Designing a helical minibinder against a bacterial MoaD/ThiS family protein

The target is a bacterial protein of the MoaD/ThiS family, a group known as small sulfur carriers. The site is a largely hydrophobic patch of strands, bordered by a loop bearing charged residues and by a glycine-rich C-terminal tail.

Target sequence: MAFVLTFVGPISRPSPERVTSAQAQGSFPTVEALLAHLGYQPVQFPHIAVLSDGVRLHALDPVPTDGELVVMVPTGGG

Starting binder, 79 residues: DKEEKREIKRLVIEIYEEVSTNFSKARKQGDKNKPLRMKAALDKFDRKTRNLKKNNKKDLERVRKAGDELLDEMRRILQ

A model of the two together, with the target as the first chain:
Amino acid sequence: MAFVLTFVGPISRPSPERVTSAQAQGSFPTVEALLAHLGYQPVQFPHIAVLSDGVRLHALDPVPTDGELVVMVPTGGG
Amino acid sequence: DKEEKREIKRLVIEIYEEVSTNFSKARKQGDKNKPLRMKAALDKFDRKTRNLKKNNKKDLERVRKAGDELLDEMRRILQ
Repeated sequence: MAFVLTFVGPISRPSPERVTSAQAQGSFPTVEALLAHLGYQPVQFPHIAVLSDGVRLHALDPVPTDGELVVMVPTGGG
Repeated sequence: DKEEKREIKRLVIEIYEEVSTNFSKARKQGDKNKPLRMKAALDKFDRKTRNLKKNNKKDLERVRKAGDELLDEMRRILQ
């Protein structure tokens, strides 16, 4: 079972196709790899938080393969 | 147990939404050091809440305390 992405706040939304593709792939070695797949640019990465069960993942952490992942821009860079 | 876990998720989202508002206020004030100071405070929050101990009641209290400290510091920076 793959993770489910939820976007909260003023972050630009990826296309539905990119979201579906990311969830179908289901495994990313780093948070940065997931963000690149979703279409975000590297300059945006430090401003984007990916939360797993309320815990912000580090940029180089592997992405959990299931559960809800919440994507936000707490520093307002989005 | 599941209730506390859901509350932690909700609380962190709420904290991050208020953080985003405070960053916007700081940028509008024009002092470029304020967003940098806020980023340091946010990094501390992220570190304090990165490795929760899987005791959902204590984890919730840790997130609440760290969140209060973060938001209080951001309000002081905005003054």

All structures and outcomes here are computed, so each effect on binding is a plausible prediction rather than a measurement.

At the outset, the binder's helix 1 lies across the strands, with its I13 against target V70 and M72 and its Y16 among target A49, L51, M72 and P74. Early in that helix, binder K5 and K9 form salt bridges to target D53 and E68, respectively, while farther along, binder V19, S20, F23 and R27 follow the tail. Helix 2 mainly meets the target's charged loop. Each round modifies the working design, the best binder so far, and only advantageous variants are carried forward.

1. K58R is predicted to be damaging. Binder position 58 sits in a loop, and neither lysine nor arginine makes a lasting contact with the target here. The positive charge is conserved, and the contacts offer no explanation for the result.

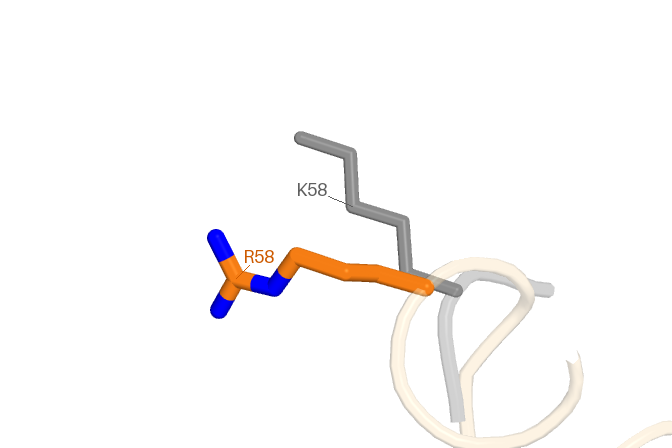
Binder K58R, with no target residue near enough to draw; close-ups show the old side chain in gray, the new one in orange and target residues in blue. Here and below, any dashes link polar atoms that lie close in one sampled model; the text goes by what most predictions agree on, which may be fewer bonds.

2. The prediction for R27I is that it is damaging. Binder R27, on helix 1, hydrogen bonds to the backbone of target T75, whereas the isoleucine variant cannot be placed reliably on the target. A short, branched hydrocarbon has neither the reach nor the hydrogen bond donors of arginine, which may make it a poorer neighbor for the tail's exposed backbone.

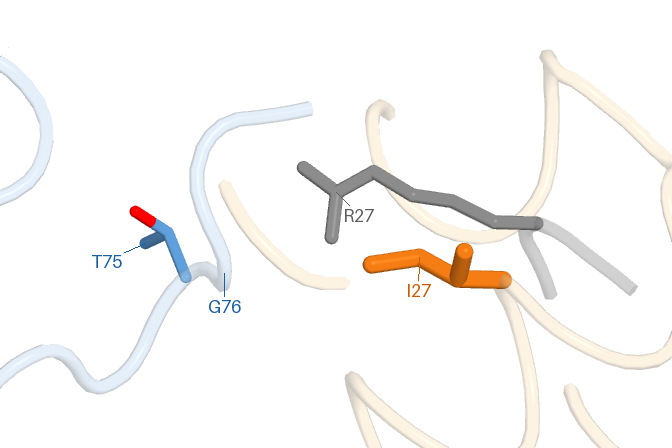
Binder R27I beside target T75 and G76.

3. Together, S20L+D46V+L52K are predicted to be severely damaging. In the working design, binder S20 lies close enough to target P74 for a hydrogen bond between their backbones. On helix 2, binder D46 forms a salt bridge with target R56, and binder L52 rests against target V55. The variant has no dependable binding mode. Crowding at the tail, loss of the charge pair and a new charge beside a valine could each contribute.

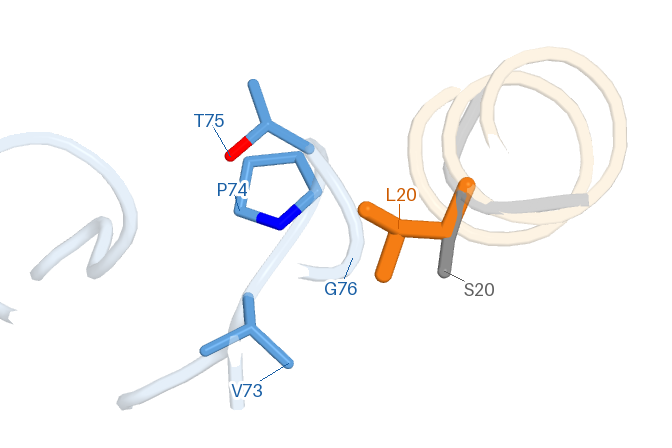
Binder S20L, overlaid on the earlier pose, with target V73, P74, T75 and G76.

4. I13V+E17D+S20D is predicted to do considerable damage. These helix 1 positions normally set binder I13 against target V70 and M72, binder E17 against target V8, and binder S20 against target P74. Where the variant sits is uncertain. The first two substitutions each remove a carbon and may leave gaps, while the third brings a carboxylate to the tail, where shedding its water could be costly.

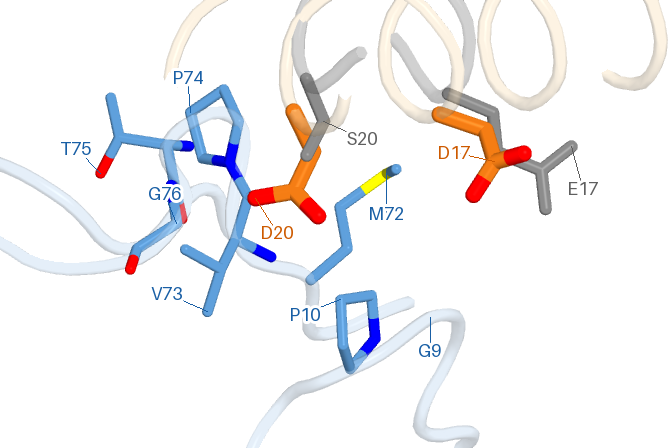
Binder S20D and E17D near target G9, P10 and M72 through G76.

5. With Y16M+R50T, the predicted effect is strongly damaging. Binder Y16 spans target A49, L51, M72 and P74, while binder R50 leans on target H58 and pairs with target D61. No reliable complex emerges for the variant. Methionine is hydrophobic but lacks the ring's broad, rigid face, and threonine cannot form the salt bridge, so either loss might be responsible.

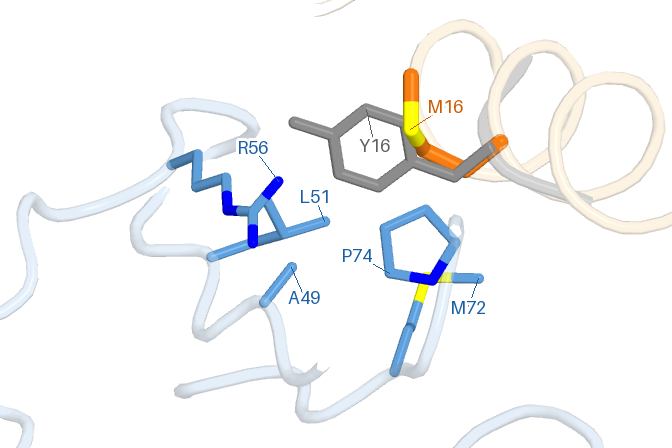
Binder Y16M, overlaid on the earlier pose, among target A49, L51, R56, M72 and P74.

6. K5H+I13T+Y16L is predicted to be highly damaging. The working design uses these positions for the salt bridge to target D53 and for covering the strands around target M72. The variant's placement is too uncertain to assign contacts. Histidine is mostly neutral, threonine puts a hydroxyl on a nonpolar surface, and leucine covers less area than tyrosine, so helix 1 may lose support in several places at once.

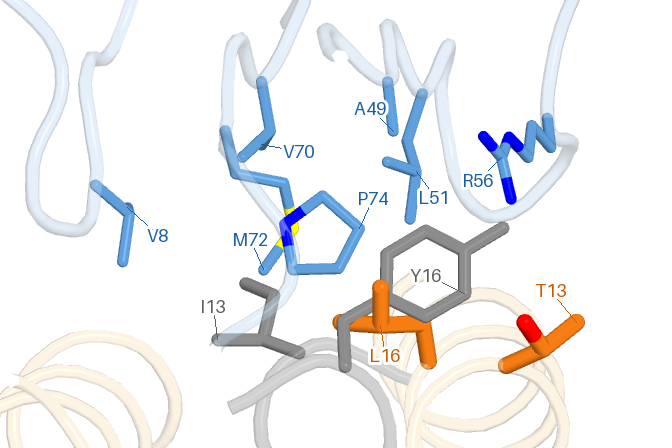
Binder Y16L and I13T facing target V8, A49, L51, R56, V70, M72 and P74.

7. For E17N+R27L+D46Y, the prediction is severe damage. Binder E17 ordinarily touches target V8, binder R27 bonds to the backbone of target T75, and binder D46 pairs with target R56. The variant finds no well-defined position. Removing R27 echoes round 2 and removing D46 echoes round 3, which suggests a role for these polar side chains without apportioning the loss.

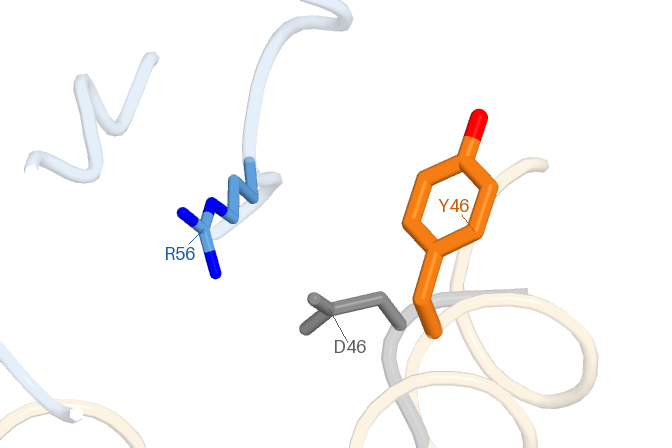
Binder D46Y, overlaid on the earlier pose, next to target R56.

8. The pair Y16W+R27V is predicted to be strongly damaging. It alters both the ring that lies between the target's strands and P74 and the arginine that reaches target T75, and no trustworthy arrangement results. Tryptophan is aromatic but may have the wrong shape for this space. Since replacing binder R27 alone is already unfavorable in round 2, the larger ring cannot be singled out.

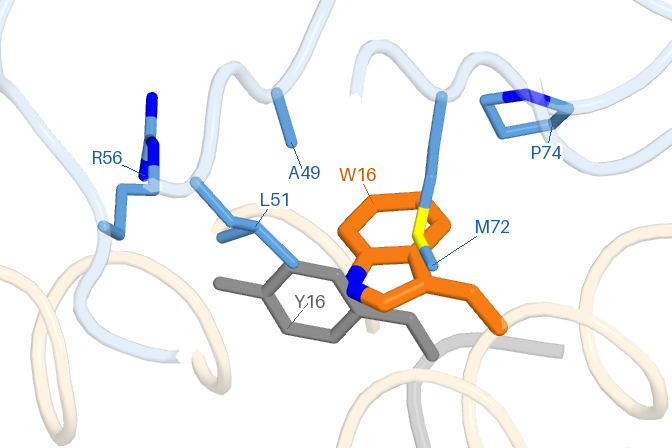
Binder Y16W among target A49, L51, R56, M72 and P74.

9. K5R is predicted to be advantageous, and it enters the working design. Binder R5 still rests against target D53, although the salt bridge made by lysine is gone. Elsewhere, binder V12 gains contact with target L51, and binder S20 loses its packing against target P74. The broader guanidinium group may let helix 1 settle differently on the strands, in which case the benefit is indirect.

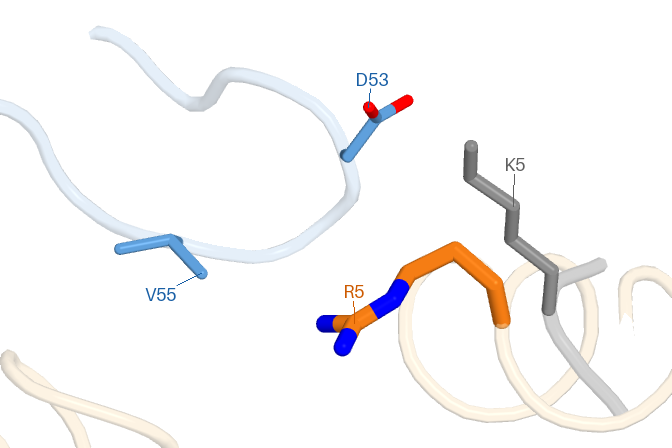
Binder K5R beside target D53 and V55.

10. K58R, now in the presence of binder R5, is predicted to be tolerated, with essentially no change, and is not kept. Neither side chain at this loop position engages the target consistently. The contacts do not explain the difference from round 1, but the comparison suggests that a substitution's effect can depend on the sequence around it.

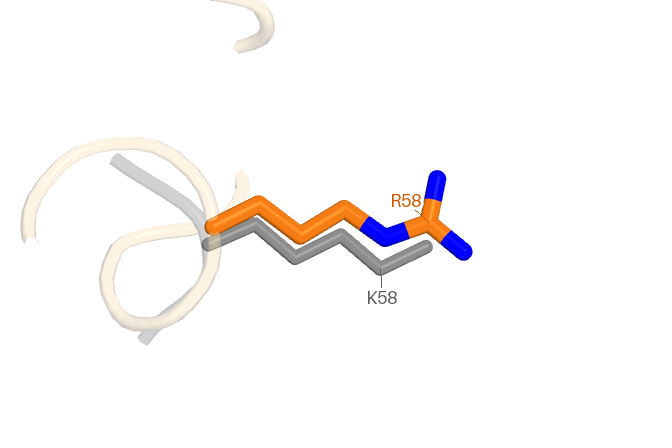
Binder K58R, with no target residue close enough to be shown.

11. The combination F23H+A66V is predicted to be advantageous, and both substitutions are carried forward. Binder H23 keeps phenylalanine's contact with target T75 and adds a hydrogen bond to the backbone of target G76. A polar ring plausibly suits a glycine-rich tail, which offers mostly backbone. Binder position 66, on helix 3, has no lasting target contact before or after, though an effect within the binder cannot be excluded. The interface also rearranges: binder Y16, S20 and K39 gain packing against target R56, P74 and T75, respectively, while binder S20 and R27 lose their hydrogen bonds to the tail. The particular bond from binder R27 to target T75 therefore seems dispensable here.

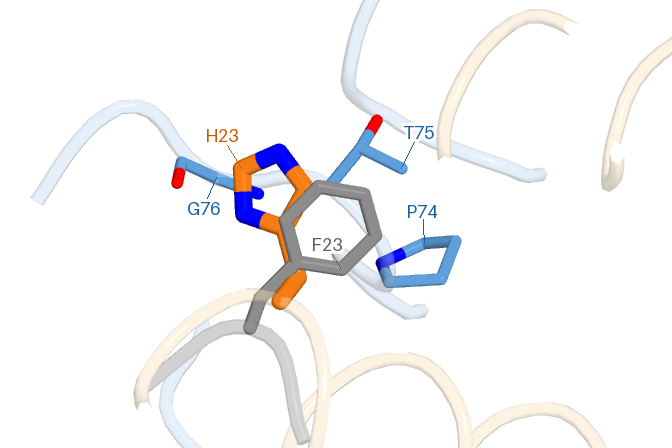
Binder F23H alongside target P74, T75 and G76.

12. On its own, K39F is predicted to be severely damaging. Lysine and phenylalanine at this helix 2 position both touch target T75. Binder Y16 loses its contact with target R56, yet binder R5 gains a salt bridge to target D53 and binder S20 a hydrogen bond to the backbone of target T75. These changes hardly explain so large an effect. Perhaps a rigid, nonpolar ring suits the tail's surroundings less well than a flexible, charged chain.

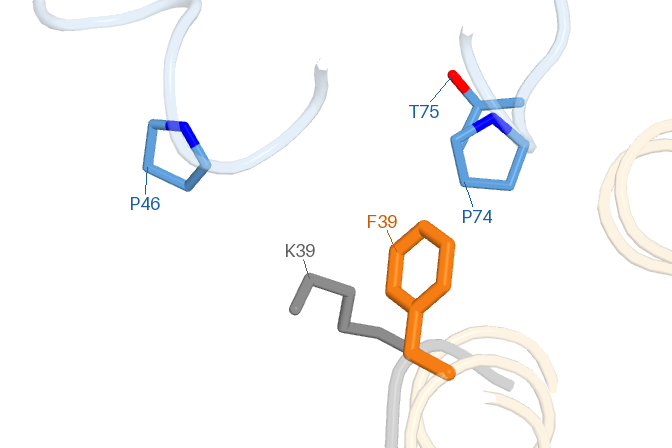
Binder K39F near target P46, P74 and T75.

13. K25R+K39F+N56G comes out as highly damaging in the prediction. Binder F39 now touches target P74 as well as T75, and binder S20 both rests against target T75 and bonds to its backbone. Binder positions 25, on helix 1, and 56, in a loop, have no persistent target contact in either form. Given round 12, K39F is the likeliest cause, and the added contacts evidently do not compensate.

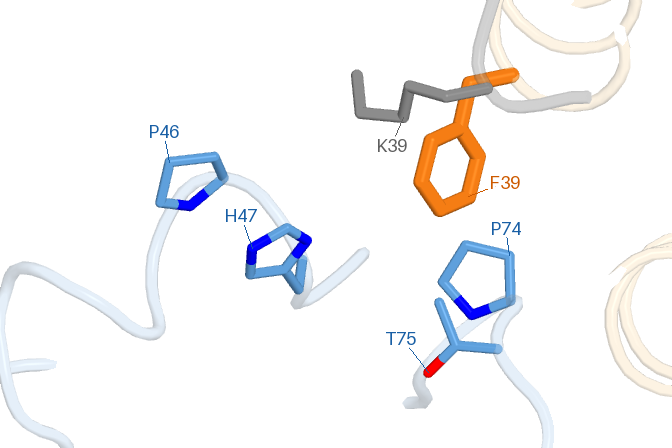
Binder K39F with target P46, H47, P74 and T75.

14. The single substitution I13K is predicted to be strongly damaging. Binder I13 sits against target V70 and M72, and with lysine there the complex is no longer well defined. The probable reason is that a charged amine must either be buried on a hydrophobic surface or swing away and leave it uncovered. With no accompanying change, this ties the loss directly to position 13.

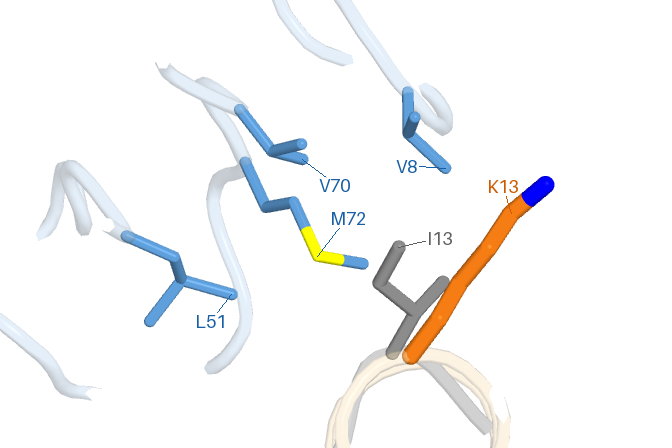
Binder I13K, overlaid on the earlier pose, facing target V8, L51, V70 and M72.

15. K32E+T49I+K58R is predicted to be strongly advantageous, and the variant becomes the working design. Where binder K58 has no regular partner, R58 forms a salt bridge with target D53 and a hydrogen bond to its backbone. Binder T49 only grazes target V55, and I49 brushes target G54 and V55 just as lightly; binder loop position 32 stays out of lasting contact. Binder R5 and K53 also gain salt bridges to target D53, and binder R50 gains contact with target V55. Lost are the bridge from binder K9 to target E68 and the contact of binder Y16 with target R56. The cluster of positive charge around target D53 is a plausible source of the gain. However, K58R alone brings no benefit in rounds 1 and 10, so it probably needs its companions or the round 11 substitutions, and the credit belongs to the set.

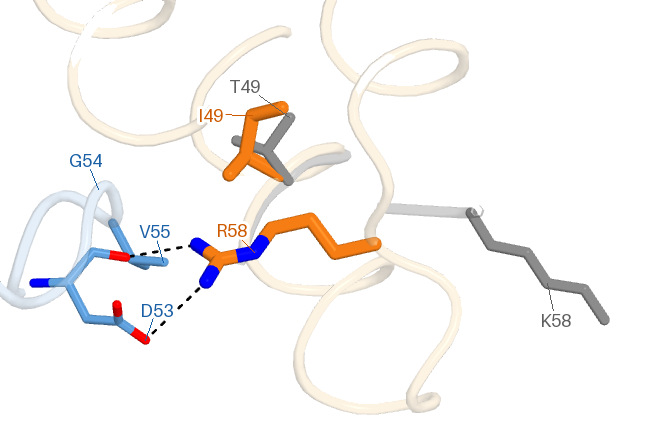
Binder K58R and T49I near target D53, G54 and V55, with the old binder overlaid on the new pose.

16. D46E+R50I is predicted to be tolerated, making little difference, and the working design stays as it is. Binder E46, like the aspartate, lies against target R56 and forms a salt bridge with it. Binder I50 retains contact with target V55 but gives up arginine's contact with target H58 and its hydrogen bonds to that histidine and the target R56 backbone. Binder S20 gains a hydrogen bond to the backbone of target V73, while binder Y16 and K53 lose contact with target A49 and V55, respectively. Keeping the acid and some nonpolar contact may be enough here, although opposing effects could also cancel.

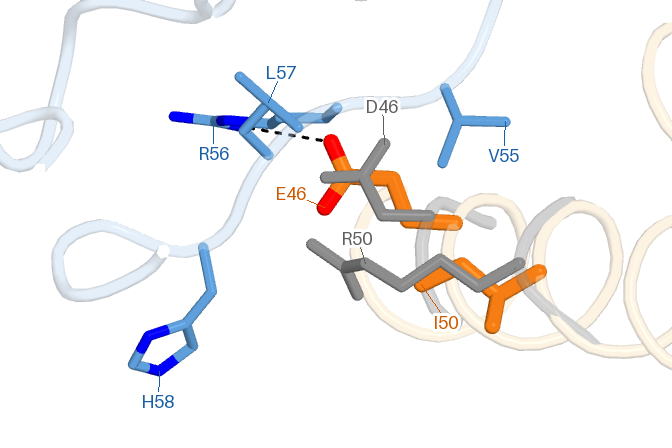
Binder R50I and D46E along target V55, R56, L57 and H58.

17. Introducing R5Y+K9H+S20Y is predicted to be severely damaging. Binder R5 pairs with target D53, binder K9 rests against the same aspartate, and binder S20 fits against target P74. The variant cannot be positioned with confidence. It strips positive charge from around target D53 and, as in round 3, puts a bulky side chain where serine approaches the tail; either could disrupt the fit.

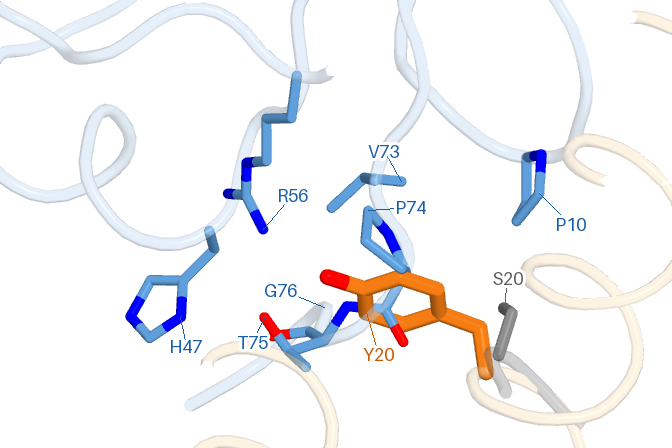
Binder S20Y, overlaid on the earlier pose, with target P10, H47, R56 and V73 through G76.

18. K9R+Y16Q+K39R has a highly damaging predicted effect. In the working design, binder K9 touches target D53, binder Y16 covers the hydrophobic patch, and binder K39 now lies against target P46. The variant yields no credible set of contacts. Both arginines preserve charge, so exchanging the aromatic ring for a polar amide is the leading suspect, although round 12 indicates that position 39 is sensitive too.

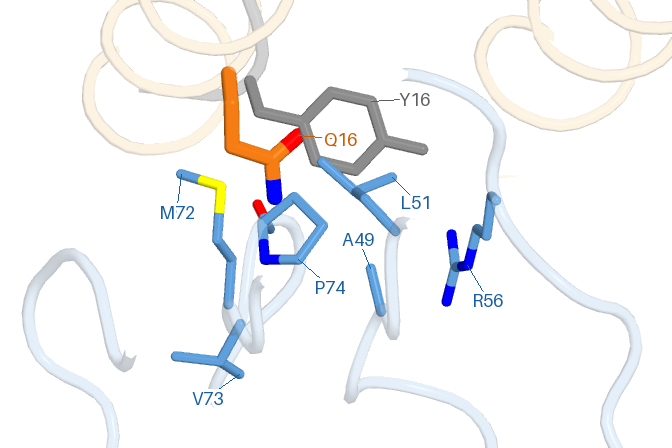
Binder Y16Q, overlaid on the earlier pose, among target A49, L51, R56, M72, V73 and P74.

19. The set I13V+Y16V+R58H is predicted to be strongly damaging. It shrinks binder I13 and Y16, which together cover target A49, L51, V70, M72 and P74, and replaces an arginine that holds the side chain and backbone of target D53. The variant's binding mode is unresolved. The valines probably leave the patch underfilled, and a shorter, mostly neutral histidine is unlikely to sustain the salt bridge.

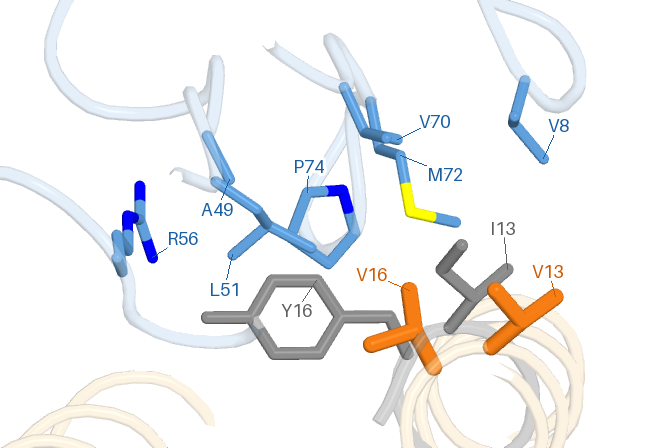
Binder Y16V and I13V, overlaid on the earlier pose, facing target V8, A49, L51, R56, V70, M72 and P74.

The best design overall is the one from round 15, which carries K5R+F23H+K32E+T49I+K58R+A66V. It is predicted to be a large improvement on the starting binder, and its interface is modelled with confidence.

Final binder: DKEERREIKRLVIEIYEEVSTNHSKARKQGDENKPLRMKAALDKFDRKIRNLKKNNKRDLERVRKVGDELLDEMRRILQ

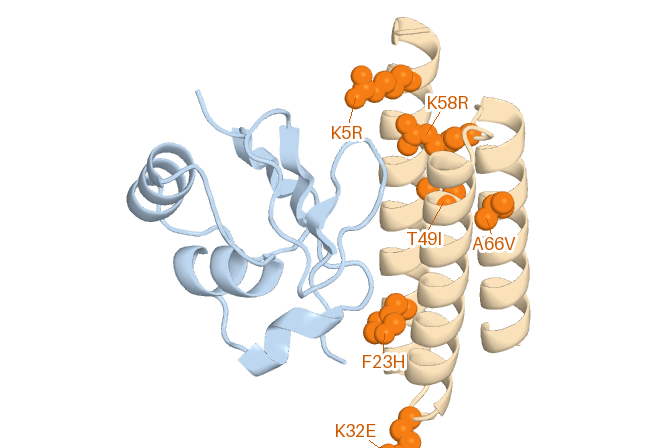
The whole final complex, with the target in pale blue, the binder in pale orange and side chains that differ from the start as orange spheres.

Against this target, the predictions favor a hydrophobic center on helix 1, with binder I13 on target V70 and M72 and binder Y16 across target A49, L51, M72 and P74. Binder V19 and L42 add nonpolar contact with that proline. Every variant that replaces I13 or Y16 fares much worse, although only position 13 is tested alone.

Around that center, they favor polar side chains matched to the target. Target D53 is surrounded by basic residues at binder positions 5, 9, 53 and 58, with arginine at 58 engaging only in a suitable background. Target R56 pairs with an acid at binder position 46, where glutamate is tolerated together with isoleucine at 50. Along the tail, the preferred arrangement is a small serine at binder position 20, followed by side chains that can hydrogen bond to backbone: in the final design, binder H23 reaches target G76 and binder R27 reaches target G77.

The predictions argue most directly against lysine at binder position 13, isoleucine at 27 and phenylalanine at 39. On the weaker evidence of combined substitutions, they also discourage replacing binder Y16, adding bulk or negative charge at position 20, removing the acid at 46, and thinning the positive charge around target D53.